The target is an HTH hxlR-type domain-containing protein from Pseudomonadota.

Target sequence: MKKNNEIEANVFIKVCPSRDVISRLSGKWTILILALLKDSPKRFNQIKKEIEGISQKVLTENLRSLERDGLVSRKVYTQSTLRVEYNTTSESKELLKIIKQLTNWSEQNWLKLKRNNELHDANNSRSL

Starting nanobody, numbered sequentially along the chain: QLQLVESGGGLVQPGGSLRLSCEASGFTVEDYIMAWYRQAPGKQRELVAFIMYDGFTEYADSVKGRFTISRDNAKNTVYLQMNSLRPEDTAIYYCAKVDNDYPTESYYYWGKGTPVTVSS

Structure prediction before any mutation:
Amino acid sequence: MKKNNEIEANVFIKVCPSRDVISRLSGKWTILILALLKDSPKRFNQIKKEIEGISQKVLTENLRSLERDGLVSRKVYTQSTLRVEYNTTSESKELLKIIKQLTNWSEQNWLKLKRNNELHDANNSRSL
Amino acid sequence: QLQLVESGGGLVQPGGSLRLSCEASGFTVEDYIMAWYRQAPGKQRELVAFIMYDGFTEYADSVKGRFTISRDNAKNTVYLQMNSLRPEDTAIYYCAKVDNDYPTESYYYWGKGTPVTVSS
């Protein structure tokens, strides 16, 4: 029996929309932006300053993409002075847990990986 | 030196249109929130519209559907297209650069303003 308008997701199929989701969310800037916003709302230039090396263009593109996916929202305050803040949404809660685990692992393991890289590179450049 | 120069104001009949321009120098309009405010005699300055660095726009309810904010990054200029003007739109219109970079507040840099009068 065919199910109209239902497509089973498979991230290993090139044309599957879930593969596009993986691609968008696995970028280093996307991960860092979500990790930063997990703890508190921030203004654009706070994010730019706290994520060293991100350009304004790249931050704009990433925030726009995250907003379009419903994972980040902007809030506009006009009562006193005009202020715009970005925050994570409830839709991102489970994703944020996964991101926290990834950043924790990276922080705990970077030195081991560096040593493994050095061993690998030494083996490939060995000569007698 | 930072400078905002508004132009395009004037006298217009109800139902008419005006296009305000705000030419900026000393900074790039695309990098900031740019806004139009207005102040009628005896009233507080009020937000009319703003445009963010990513092109997001928002409008005061009183002008929504009649006014359009836009910018031309090559000319470093912000515009306010005002259609279907009403007598209550009579005010001095100010262009503003909004620095949303400080931890606790925004700072404003104001133009000198351009007067708009809507009357029969």

All structures and effects on binding here are computed predictions, not measurements.

## Mutant 1

With N100D/Y102L in CDR3, the modelled interface improves, and this mutant becomes the incumbent. D100 stays against target R43 and hydrogen-bonds to target N45 instead of the V84 backbone. L102 loses the tyrosine's backbone hydrogen bond to R43 and finds no stable partner, while binder Y107 gains contact with target T81 and L82. The benefit may come from the loop resettling, and neither mutation can be credited alone.

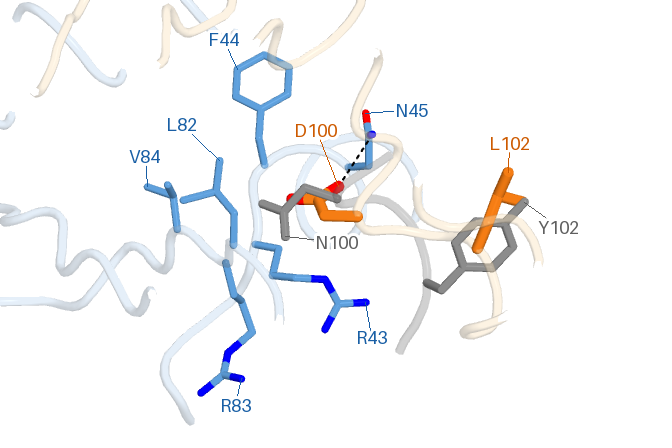
N100D/Y102L, with old side chains in gray, new ones in orange, and target residues including R43, N45 and V84 in blue. Only one of the repeated predictions is pictured each time, with dashes for its possible hydrogen bonds; the text counts only contacts that most of the models share.

## Mutant 2

Computed binding goes down with E30D/M52L/Y53E. In CDR1, D30 keeps the backbone hydrogen bond to target Q56. In CDR2, L52 touches target R74 as well as V84, and E53 stays on target F44 while adding hydrogen bonds to N45 and Q56. These added contacts do not explain the decline, and the incumbent stays.

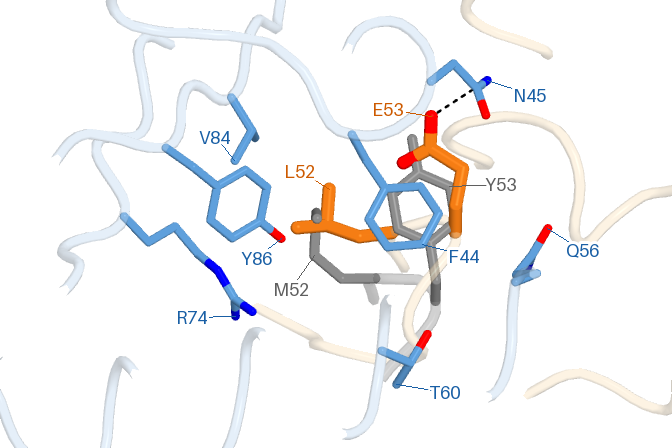
M52L/Y53E beside target F44, N45, Q56, R74 and V84.

## Mutant 3

Y53R/D100N/Y108D makes the modelled interaction weaker and is dropped. R53 still lies on target F44, but N100 leaves target R43 and N45 for R83. Further along CDR3, Y108 rests on target T81 and hydrogen-bonds to the L82 backbone, whereas D108 only grazes T81. Binder D101 also loses its salt bridge to target K49. A loosened CDR3 is a plausible cause.

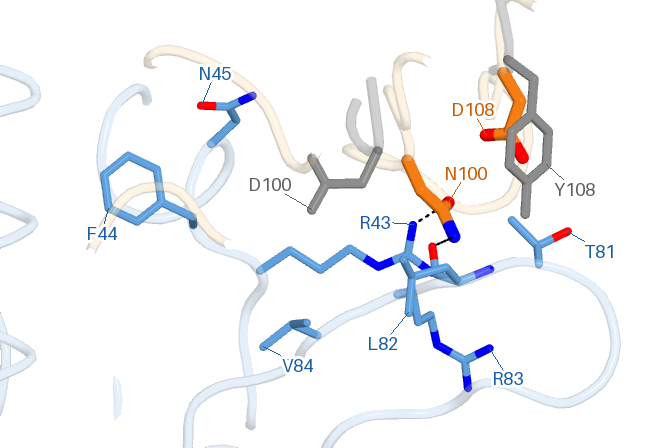
D100N/Y108D with target R43, N45, T81, L82 and R83.

## Mutant 4

Predicted affinity is lower for D31S/Y53W/D100I, so the incumbent stands. S31, like the aspartate, hardly reaches target Q56, and W53 extends from target F44 to T60. I100 has no side-chain group for hydrogen bonding, and it leaves target R43 and only brushes N45. That loss may contribute, as may the broken salt bridge between binder D101 and target K49.

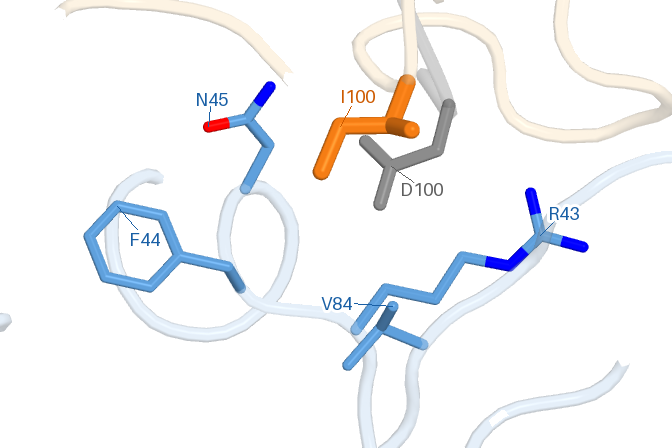
D100I near target R43, F44, N45 and V84.

## Mutant 5

E58W/L102Y/E105D makes the modelled interaction stronger and is carried forward. In CDR2, the broad ring of W58 covers target T78 as well as V76. Y102, unlike the leucine, lies along target R43, N45 and Q46, with a backbone hydrogen bond to K49. D105 makes only glancing contact with target R43 and T81, and binder D100 gains backbone-mediated hydrogen bonds with N45. The aromatics may help by burying more surface, though neither is tested alone.

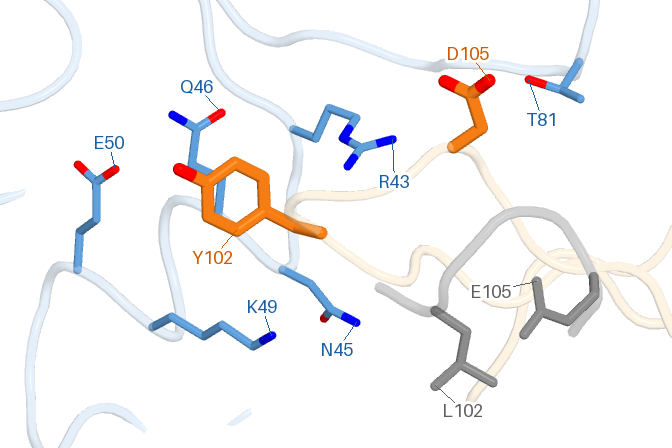
L102Y/E105D with target R43, N45, Q46, K49 and T81, the old binder overlaid on the new pose.

## Mutant 6

The modelled interface deteriorates sharply with Y53I/D54Q/D100H, which is discarded. Position 53 moves from target F44 to Q56. In CDR2, neutral Q54 gives up the salt bridge to target R74 and the backbone hydrogen bond to R64, bonding to Y86 instead. H100 loses the salt bridge to target R43 and the hydrogen bonds with N45. Removing acidic groups that face arginines probably accounts for part of the fall.

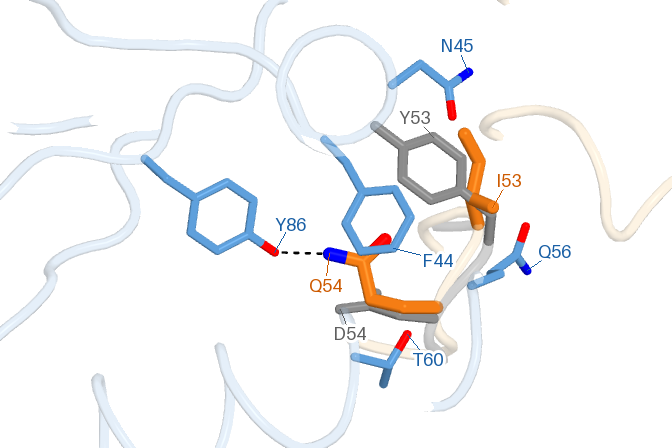
Y53I/D54Q with target F44, Q56, T60 and Y86, the old binder overlaid on the new pose.

## Mutant 7

For E30D/F56R, predicted affinity is much lower, and the incumbent remains. D30 takes over the backbone hydrogen bond to target Q56 from binder D31. In CDR2, R56 lies against target R74 as the phenylalanine does and gains a salt bridge to E67, but it brings positive charge close to target R64 and R74. Repulsion likely outweighs the new ion pair.

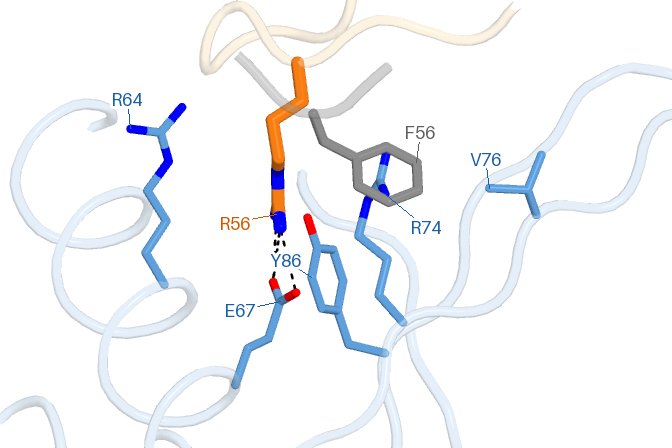
F56R among target R64, E67 and R74.

## Mutant 8

D31L/D100Y sends computed binding down and is not kept. L31 touches target Q56 without the former backbone hydrogen bond. Y100 spreads over target R43, F44 and N45 and keeps a backbone hydrogen bond to N45, but the salt bridge to R43 goes, as does binder Y102's contact with that arginine. This polar patch may suit a small acid better than a bulky ring.

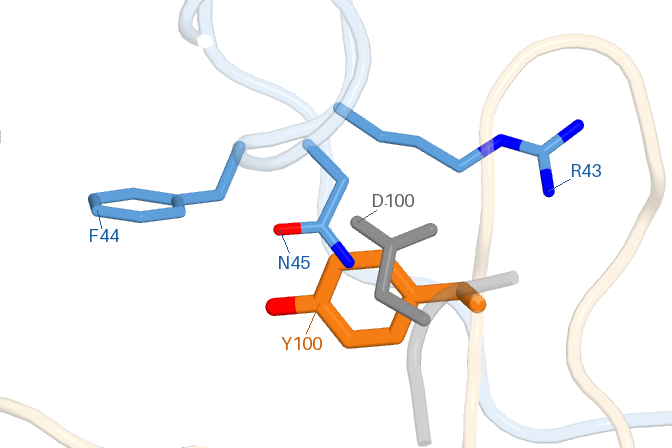
D100Y against target R43, F44 and N45.

## Mutant 9

The modelled interaction gets much weaker with F50S/P103N/T104A, leaving the incumbent in place. F50 in CDR2 covers the target's hydrophobic V76, L82 and V84, whereas the small, polar serine scarcely reaches L82. In CDR3, N103 loses the proline's faint contacts and A104 loses the backbone hydrogen bond to target R43. Uncovering the hydrophobic patch is a likely cause, though removing proline could also loosen the loop.

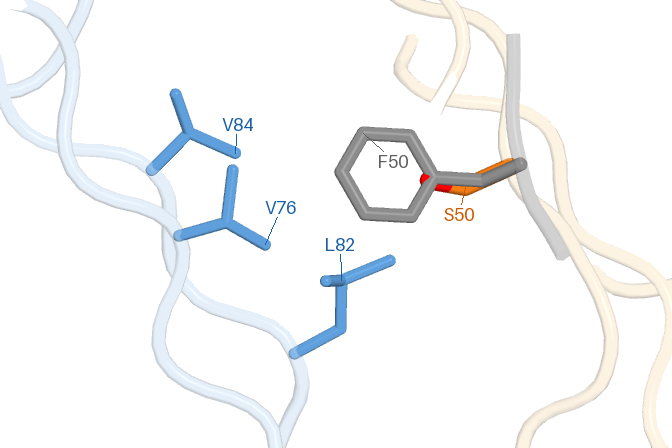
F50S facing target V76, L82 and V84.

## Mutant 10

M52L/Y53E/W58G has lower predicted affinity and is set aside. L52 preserves the methionine's contacts with target R74 and V84, but E53 leaves target F44 and only skims Q56. G58 has no side chain to cover target V76 and T78, and binder F50 slips off V84. Reduced nonpolar contact may explain the result.

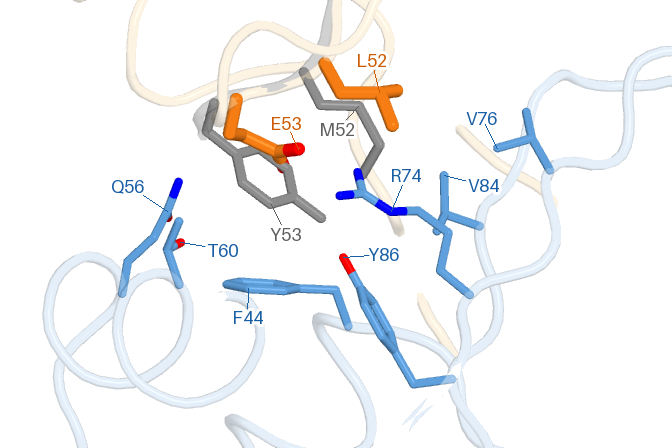
M52L/Y53E with target F44, Q56, R74 and V84.

## Mutant 11

Computed binding goes up with E30D/Y53Q/Y102D, the new incumbent. Q53 keeps contact with target F44, reaches Q56 and hydrogen-bonds to N45, a role suited to a flexible, neutral amide. D30 gains a backbone hydrogen bond to Q56, while that of binder D31 switches to N45. D102 trades the tyrosine's broad contact for a backbone hydrogen bond to target R43. Binder D100 loses its R43 salt bridge but pairs backbone to backbone with target Q46. The reorganized hydrogen bonds may outweigh these losses.

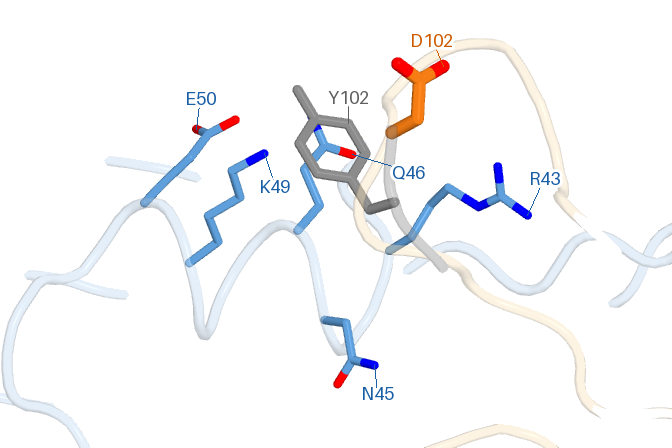
Y102D near target R43, N45, Q46 and K49.

## Mutant 12

With M52Q/Q53F/F56W the modelled interface deteriorates, and the incumbent holds. Q52 stays on target V84 and now hydrogen-bonds to R74, while W56 covers target R74 and V76 just as phenylalanine does. F53 retains target F44 but loses Q56 and the bond to N45. The bonds from binder D31 to N45 and binder D100 to target Q46 also vanish, suggesting that disruption of this polar network is costly.

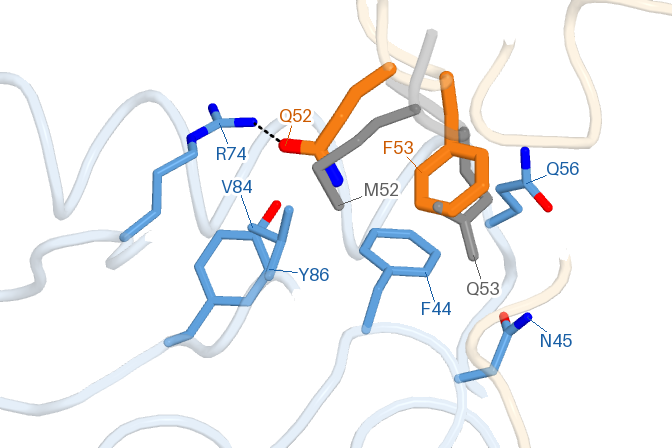
M52Q/Q53F beside target F44, N45, Q56, R74 and V84.

## Mutant 13

F56L/D101Y gives a weaker modelled interaction and is dropped. The smaller L56 reaches target R74 but no longer V76, and binder M52 loses contact with R74. In CDR3, Y101 still lies against target N45 and K49 but cannot form the aspartate's salt bridge to the lysine. Either mutation could be responsible.

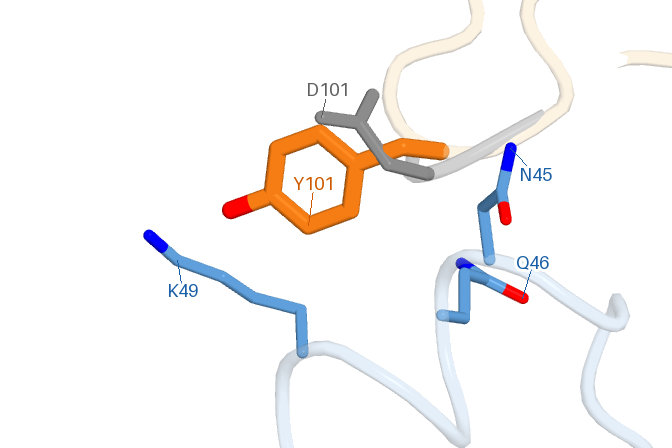
D101Y with target N45, Q46 and K49.

## Mutant 14

Predicted affinity is essentially unchanged by Y32F/D105N, so the incumbent is retained. Either ring at CDR1 position 32 merely grazes target N45. Position 105 bonds to target R43 through its backbone in both cases, which may be why its charge seems dispensable.

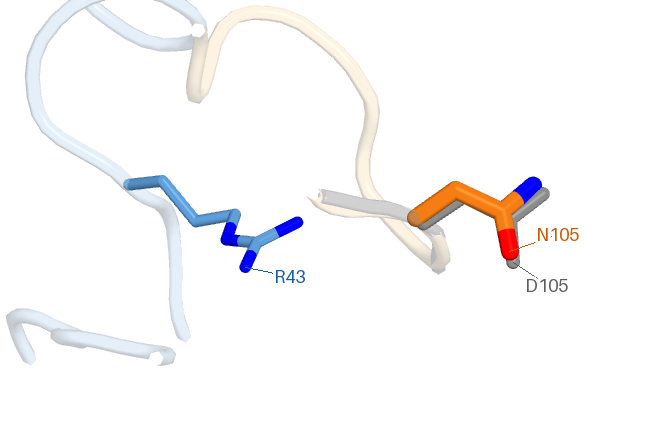
D105N next to target R43.

## Mutant 15

Computed binding goes down steeply with F50I/F56Y/D100I, which is not kept. I50 holds target L82 but loses V76 and V84, and Y56 also loses V76. I100 gives up the bonds to target N45 and Q46, instead touching V84 and making a backbone hydrogen bond to R43. Binder D31 and Q53 lose their bonds to N45 too. Simultaneous damage to the hydrophobic and polar patches probably explains the size of the drop.

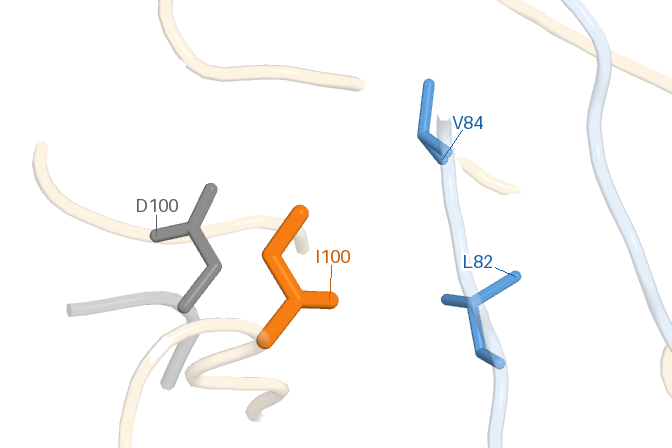
D100I with target L82 and V84, the old binder overlaid on the new pose.

## Final design

Mutant 11 is the best overall. It carries E30D/Y53Q/E58W/N100D/Y102D/E105D relative to the start, its predicted affinity is much higher, and its interface is modelled with confidence.

Final sequence: QLQLVESGGGLVQPGGSLRLSCEASGFTVDDYIMAWYRQAPGKQRELVAFIMQDGFTWYADSVKGRFTISRDNAKNTVYLQMNSLRPEDTAIYYCAKVDDDDPTDSYYYWGKGTPVTVSS

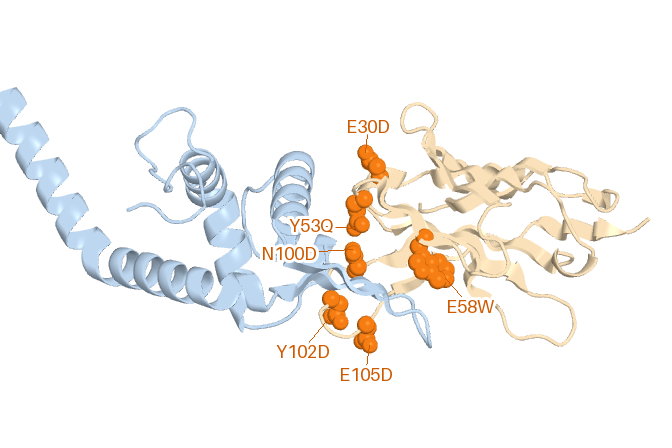
The final complex, with the target pale blue, the binder pale orange, and side chains that differ from the start as orange spheres.

## What the target wants

Every mutant combines mutations, so preferences at single positions are inferences. The predictions favor large nonpolar side chains in CDR2: binder F50, M52, F56 and W58 together cover target R74, V76, T78, L82 and V84. In CDR3, binder Y108 adds contact with target T81 and the L82 backbone.

Around that patch, they favor acids at binder 54 and 101, paired with target R74 and K49. They also favor aspartate at 100 and glutamine at 53, both hydrogen-bonding to target N45. Binder 30, 31, 102 and 105 bond through their backbones, so their side-chain needs are less clear.

The predictions argue against positive charge at binder 56, smaller side chains at 50, 58 or 108, loss of the acids at 54 or 101, and hydrophobic or bulky replacements for D100.